# Shaping a minibinder against a Kitasatospora DUF317 protein

A tyrosine stood at the end of a helical stretch, close to a tail bearing two prolines. It was the landmark of this site on the target, a DUF317 domain-containing protein from Kitasatospora. All structures and outcomes described here were computed, so they are plausible predictions that no experiment has verified.

Target sequence: MVDTETASPLSHDAHYLVTTAGLYGWHIERQPNGPVRLTRPGWILALTFHPHGAFRHGRALGPAVEDEDVSLGEVLEILEQCGRPALPR

Starting binder sequence: GEFIFSIDDESAGNYELSAEIYDNGEVVQSYSFNALFSSEEIRSALSALKSGKISESSSYILRFRERFKRYLKSLSEENPEKDFRIEIRARKQ

In silico complex, binder last:
């Protein structure tokens, strides 16, 4: 379990990404050792994190994006631009 | 829709950073997590709020706020008949 109370915005990346994904209707799959897979129709984002929660690496597959490396900023843009705001339940 | 943001302290420490989404006055969704912030990060966020230069800040708190603000805008545009409100709080534990 990653303790996320340590200070830096980069150390909170996993929470930020997962929260953003939820807001825009992405399906969130957390893997046992920490990777996160975010999906929507036509999209797969495979994300890995350092043990303390900072973003490490992202891969993206989408309609106009073949299996390519993506930065944290690019992942966030994809989540917002290619997602749809989910209605709160 | 209305967007409210508050930070309840200025000192370094553990904060609960939360967002509550309201539909017609009822909380319909909430998000929270705990994070450690330095007093510099807290004061930087407060200073950026006071100056109105929020989008230029690298503060995690303000980035969190800005994500929800953009979300509220998008959500309201797709649901113009609804009256959504979001409250974001950073509360020192």
């Amino acid at each position: 379990m990653v303790d996320t109370e340590t200070a830096s915005p980069l150390s909170h990346d996993a929470h930020y990404l997962v929260t953003t994904a939820g807001l825009y209707g992405w399906h969130i799959e957390r893997q046992p050792n920490g990777p996160v897979r975010l999906t929507r129709p036509g999209w797969i984002l495979a994300l890995t994190f350092h043990p303390h929660g900072a973003f490490r690496h992202g891969r993206a597959l989408g309609p106009a994006v073949e299996d390519e490396d993506v930065s944290l900023g690019e992942v966030l843009e994809i989540l917002e631009q290619c997602g749809r705001p989910a209605l709160p339940r | 829709g209305e967007f409210i943001f508050s930070i309840d302290d200025e000192s370094a420490g553990n904060y609960e950073l939360s967002a509550e989404i309201y539909d017609n006055g009822e909380v319909v969704q909430s998000y929270s997590f705990n994070a450690l912030f330095s007093s510099e990060e807290i004061r930087s966020a407060l200073s950026a709020l006071k100056s109105g230069k929020i989008s230029e800040s690298s503060s995690y708190i303000l980035r969190f706020r800005e994500r929800f603000k953009r979300y509220l805008k998008s959500l309201s545009e797709e649901n113009p008949e609804k009256d959504f409100r979001i409250e974001i709080r950073a509360r020192k534990q």

The 93-residue binder met the target mainly through its second helix and third strand. Each variant was built on the baseline, meaning the best design so far, and compared with it.

## The second helix beside target Y24

Basically, Y to D at position 71 with S to M at position 74 pushed predicted binding sharply downward. Binder Y71 had rested against target L23, Y24 and P85, with hydrogen bonds to Y24 and the backbone of A86, while binder S74 touched target P85. The variant could not be placed reliably on the target, so its contacts were unknown.

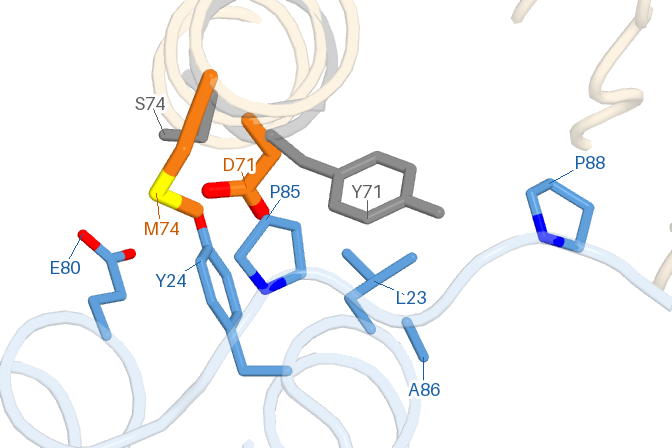
Y to D at position 71 and S to M at position 74 are laid onto the earlier pose, with old side chains gray, new ones orange, and target residues including L23, Y24 and P85 blue. In every panel, a dashed line is a polar contact in that particular model; the text follows the consensus of the predictions, so the two can differ.

Our model estimated that Y to Q at position 71 alone greatly diminished binding, again leaving no trustworthy pose. Glutamine can form hydrogen bonds but lacks a broad, flat face, which suggested that the aromatic ring anchored the binder between the target's helix and tail.

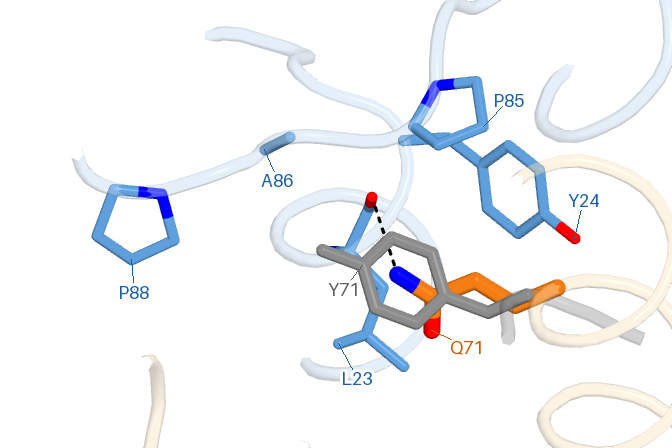
Y to Q at position 71 is shown with target L23, Y24, P85 and A86.

The variant with S to R at position 74 showed improved predicted binding and became the baseline. Arginine kept serine's contact with target P85, lay against Y24 and donated a hydrogen bond to the backbone of E80. Its long stem and polar tip probably let it do both jobs at once.

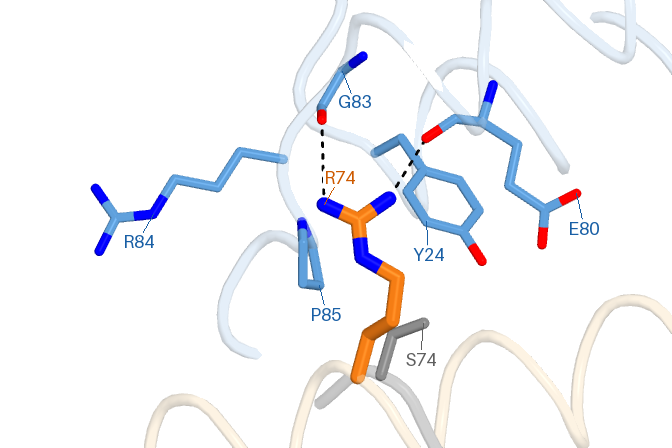
S to R at position 74 is shown with target Y24, E80 and P85.

## The third strand and the target's first helix

When it came to N to H at position 34, predicted binding stayed about where it was, and the baseline stood. The asparagine only grazed target E5, and histidine found no lasting partner, so little seemed to be at stake.

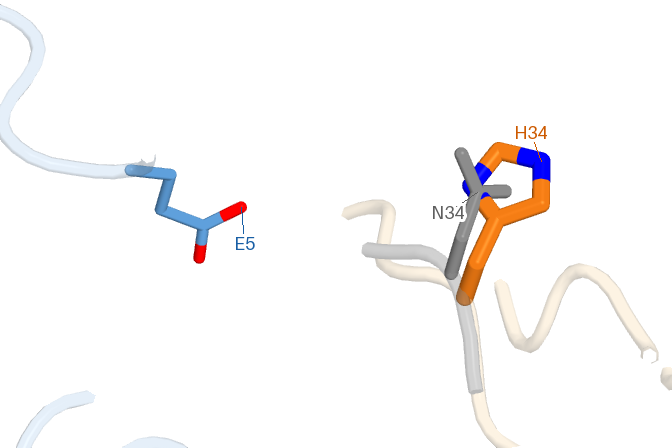
N to H at position 34 is shown with target E5.

When F to Y at position 33 went into the binder, predicted affinity rose, and the substitution joined R74 in the baseline. The phenylalanine had held no stable contact in the previous baseline. Tyrosine settled against target H12 and H15, hydrogen bonding to the H12 side chain and the backbones of L10 and H12. The added hydroxyl probably tethered the ring in place.

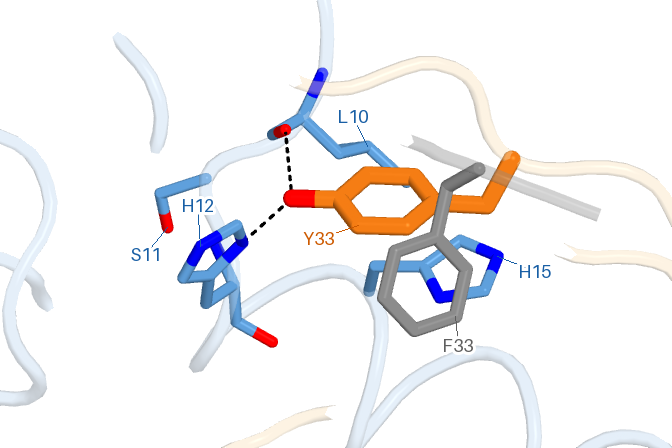
F to Y at position 33 is shown with target L10, H12 and H15.

Basically, F to I at position 68 pushed computed binding downward. From the binder's second helix, phenylalanine had spanned target T19 and L23, whereas the shorter, branched isoleucine reached only L23. Binder Y33 also lost contacts with target H12, hinting that the poorer fit spread along the interface.

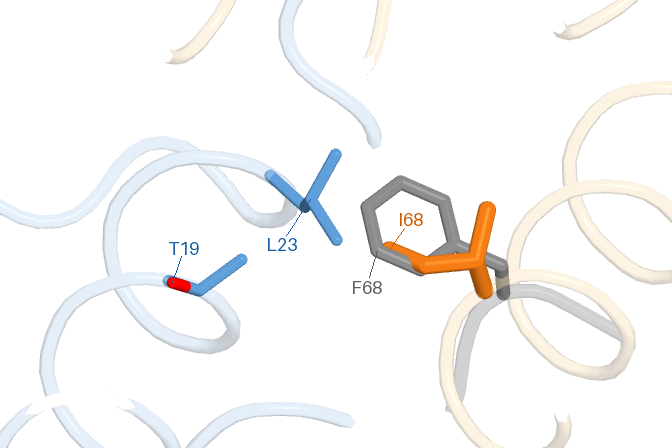
F to I at position 68 is shown with target T19 and L23.

Our model estimated that Y to F at position 33 with A to V at position 35 diminished binding. Without its hydroxyl, the ring kept target H15 but lost its hydrogen bonds to L10 and H12. Valine made fuller contact with target H12 than alanine had, apparently without compensating.

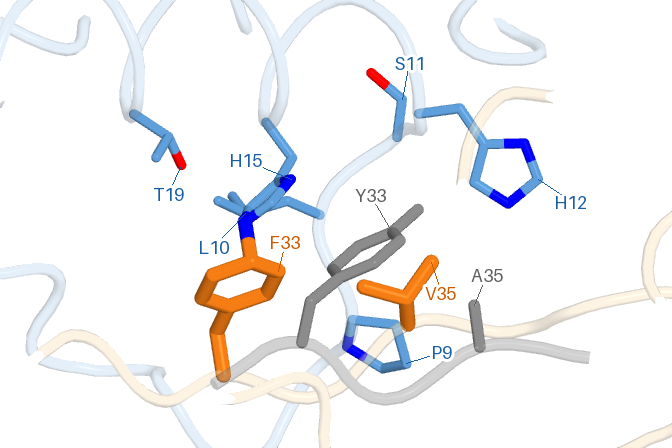
Y to F at position 33 and A to V at position 35 are shown with target L10, H12 and H15.

The variant with Y to F at position 31 and F to I at position 68 showed reduced predicted binding. Both original rings had covered target T19 and L23. Now binder F31 met only T19, and binder I68 merely brushed L23. Since the isoleucine had already hurt alone, the effect of position 31 remained unclear.

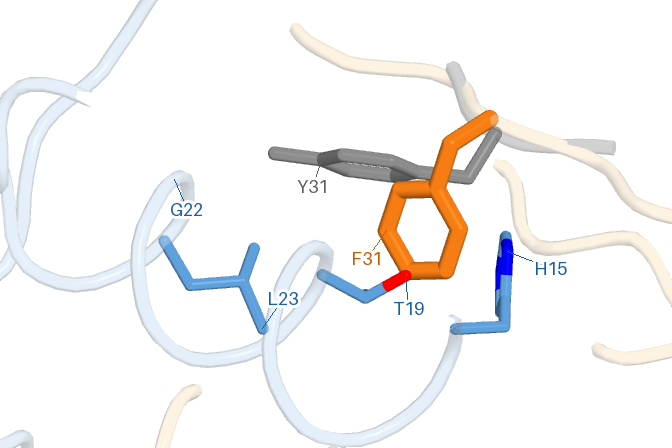
Y to F at position 31 is shown with target T19 and L23.

## Around target E80 and the tail

As for R to M at position 70, modelled binding stayed roughly level, and the baseline kept arginine. A salt bridge from the binder's second helix to target E80 gave way to glancing contacts with Y24 and E80. Binder E78 gained a salt bridge to target R84, which may have offset the loss.

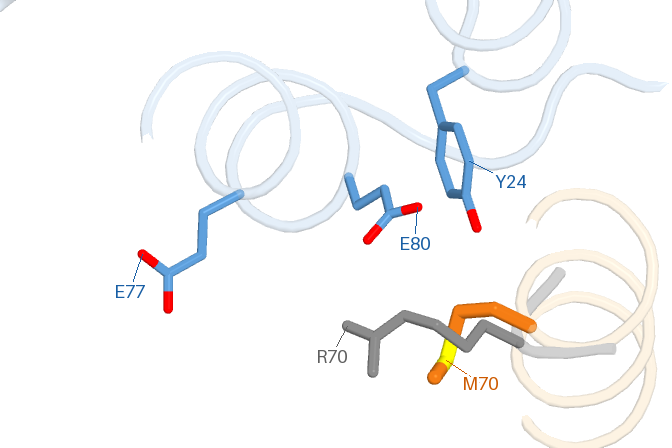
R to M at position 70 is shown with target Y24, E77 and E80.

With N to W at position 79 in the binder, predicted affinity held, and the substitution was not kept. This loop position had lacked a regular partner, and tryptophan reached target P85 and L87. However, binder L75 and E78 both let go of P85, so the large ring seemed to trade old contacts for new ones.

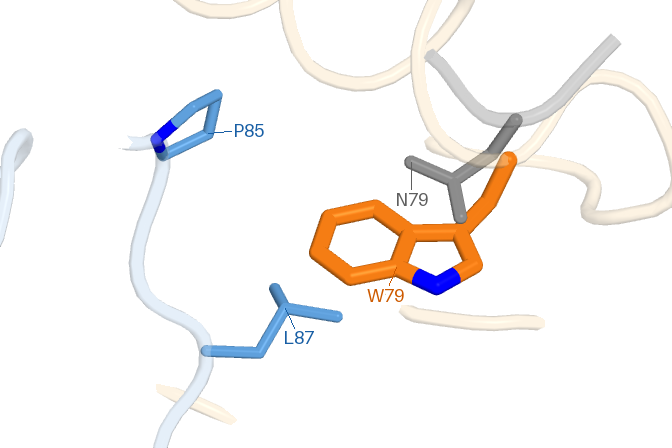
N to W at position 79 is shown with target P85 and L87.

Basically, R to T at position 74 moved predicted binding downward. Like the original serine, threonine touched only target P85. It was probably too short to reach target Y24 or the backbones of E80 and G83, both of which accepted hydrogen bonds from arginine in this baseline.

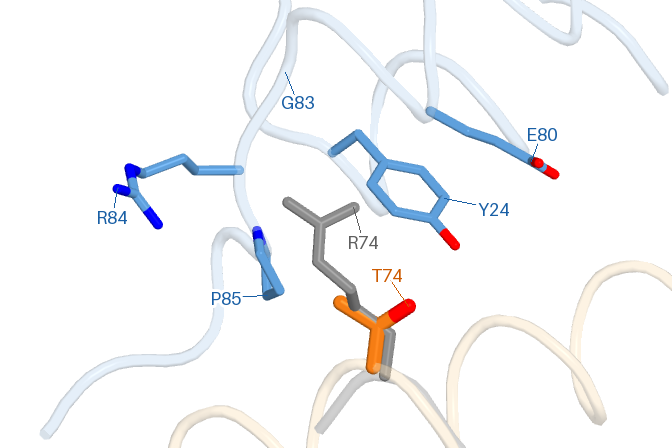
R to T at position 74 is shown with target Y24, E80, G83 and P85.

## The two ends of the interface

Our model estimated that Y to N at position 33 with Y to Q at position 60 weakened binding. Asparagine retained only the contact with target H15. On the second helix, binder Y60 had leaned on target H12 and Y16 and hydrogen bonded to H15, but glutamine met L10 and S11 instead. Polar groups without rings seemed insufficient here, though the two effects could not be separated.

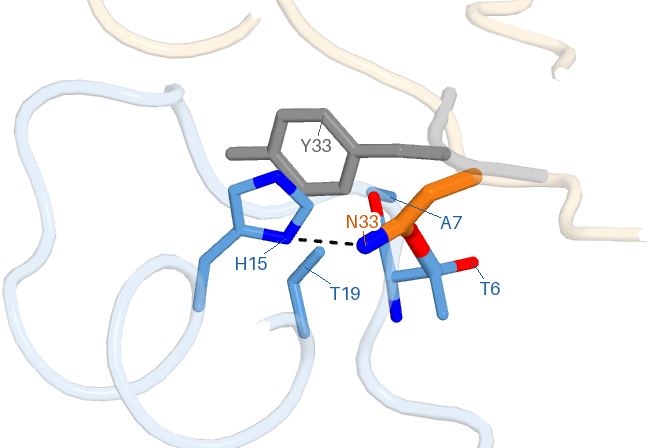
Y to N at position 33 is shown with target T6, A7, H15 and T19, with the old binder laid onto the new pose.

The variant with R to F at position 74 showed reduced computed binding. Phenylalanine still lay against target Y24 and P85, but it could not hydrogen bond to the backbones of E80 and G83. Reach alone therefore seemed inadequate, pointing to a role for arginine's charged, hydrogen-donating tip.

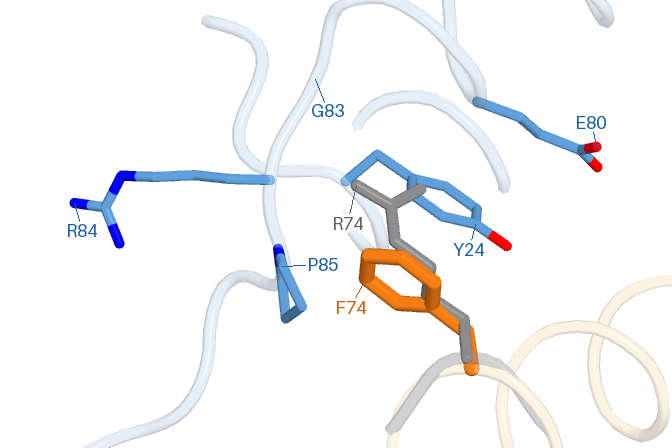
R to F at position 74 is shown with target Y24, E80, G83 and P85.

When it came to Y to F at position 33 with R to A at position 74, predicted binding got worse. Phenylalanine kept only target H15, and alanine only P85. Both positions lost their hydrogen bonds to the target's backbone, a likely reason for the decline.

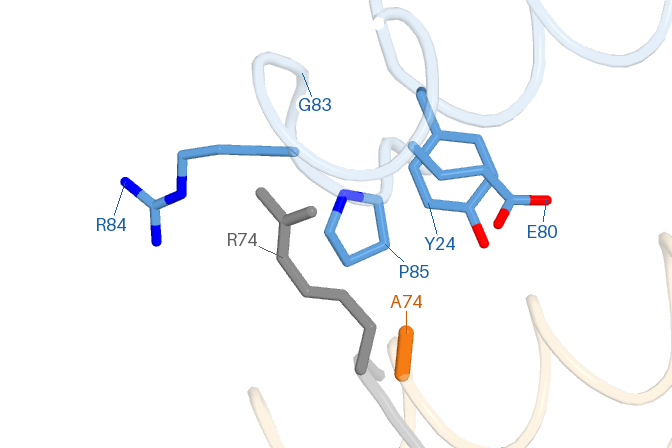
R to A at position 74 is shown with target Y24, E80, G83 and P85.

## Around target H15, Y16 and P88

When E to V at position 56 entered the binder, expected affinity held, and the baseline was unchanged. The glutamate had hydrogen bonded to target Y16, while valine made no persistent contact. A bond from a loop may be worth little when water can readily replace it.

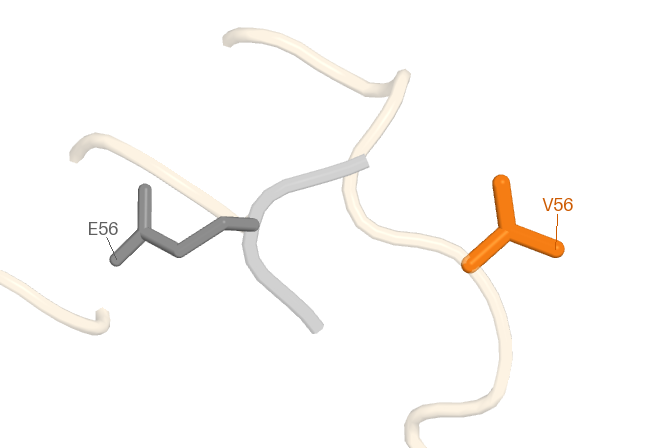
E to V at position 56 is shown with the old binder laid onto the new pose and no target residue close enough to draw.

Basically, Q to M at position 29 with Y to M at position 60 drove predicted binding downward. On the third strand, binder Q29 had touched target P88 and hydrogen bonded to the backbone of A86, whereas methionine only skimmed L23. Binder M60 kept none of the tyrosine's contacts with target H12, H15 and Y16. Either loss could have been responsible.

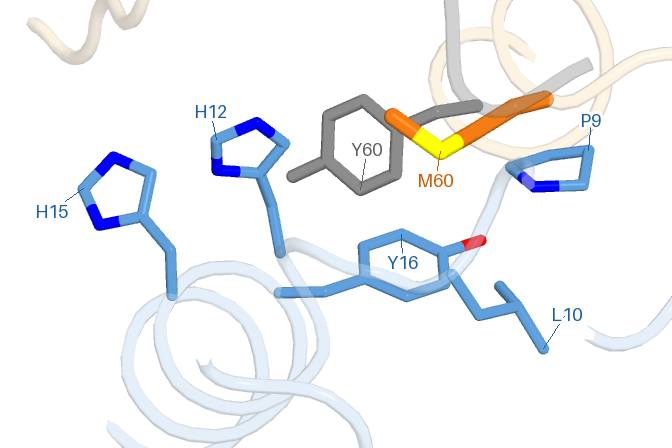
Y to M at position 60 is shown with target H12, H15 and Y16.

Our model estimated that F to Y at position 64 with E to F at position 66 boosted binding, and both second-helix substitutions entered the baseline. Position 64 touched target H15 before and after, while position 66 engaged nothing consistently on the target. Elsewhere, binder I21 gained contact with target P88 and binder R67 with target E80, but other contacts vanished. These shifts did not clearly explain the gain, and neither substitution was tested alone.

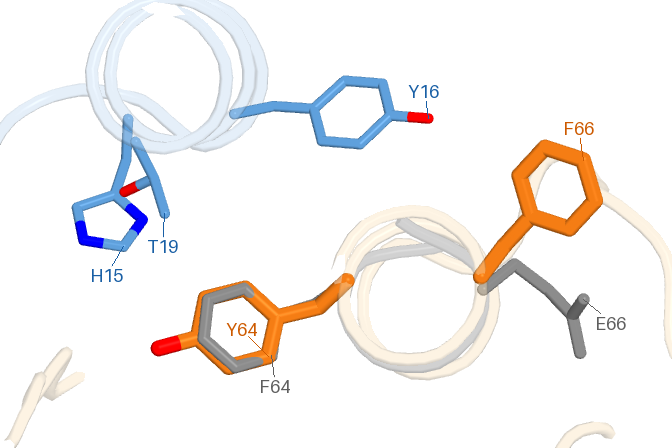
F to Y at position 64 and E to F at position 66 are shown with target H15, Y16 and T19.

The variant with Q to Y at position 29 showed greatly reduced predicted binding. Both side chains touched target P88, but binder Y31 lost target L23, and binder Y33 lost both hydrogen bonds to target H12. The bulky ring may have shifted the third strand, which carried all three binder positions.

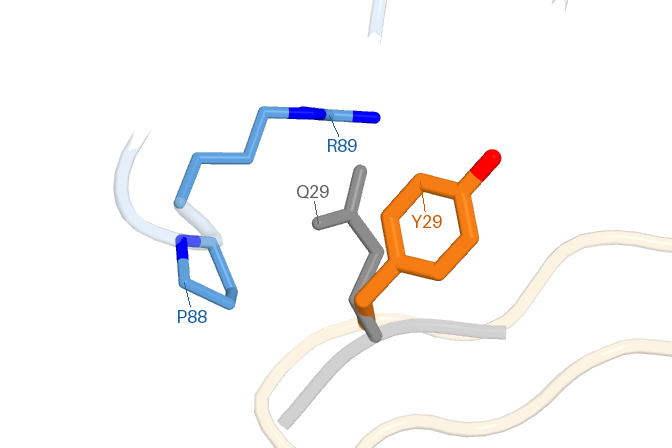
Q to Y at position 29 is shown with target P88 and R89.

## The whole interface

The best design carried F to Y at position 33, F to Y at position 64, E to F at position 66 and S to R at position 74. It was predicted to bind far better than the start, with a confidently modelled interface.

Final binder sequence: GEFIFSIDDESAGNYELSAEIYDNGEVVQSYSYNALFSSEEIRSALSALKSGKISESSSYILRYRFRFKRYLKRLSEENPEKDFRIEIRARKQ

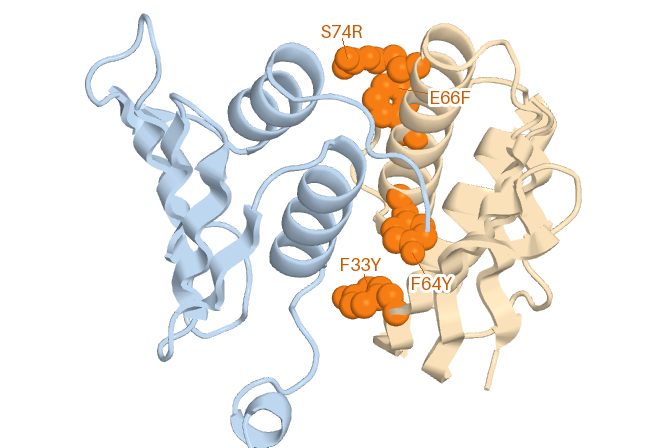
The final complex is shown with the target pale blue, the binder pale orange and the side chains that differ from the start as orange spheres.

The predictions favored an aromatic core, with binder Y71 against target L23, Y24 and P85, and binder F68 across target T19 and L23. On either side they favored residues that both packed and hydrogen bonded to the target's backbone: tyrosine at binder position 33 beside target H12, and arginine at position 74 beside target Y24 and E80. Support for binder Y60, and for Y64 with F66, came only from combined substitutions. Binder positions 34, 56, 70 and 79 each tolerated the one replacement tried, without gain.

The predictions argued against replacing the ring at binder position 71 with a smaller polar group, shortening position 68, dropping the hydroxyl at position 33, using short or purely nonpolar side chains at position 74, and putting a bulky tyrosine at position 29.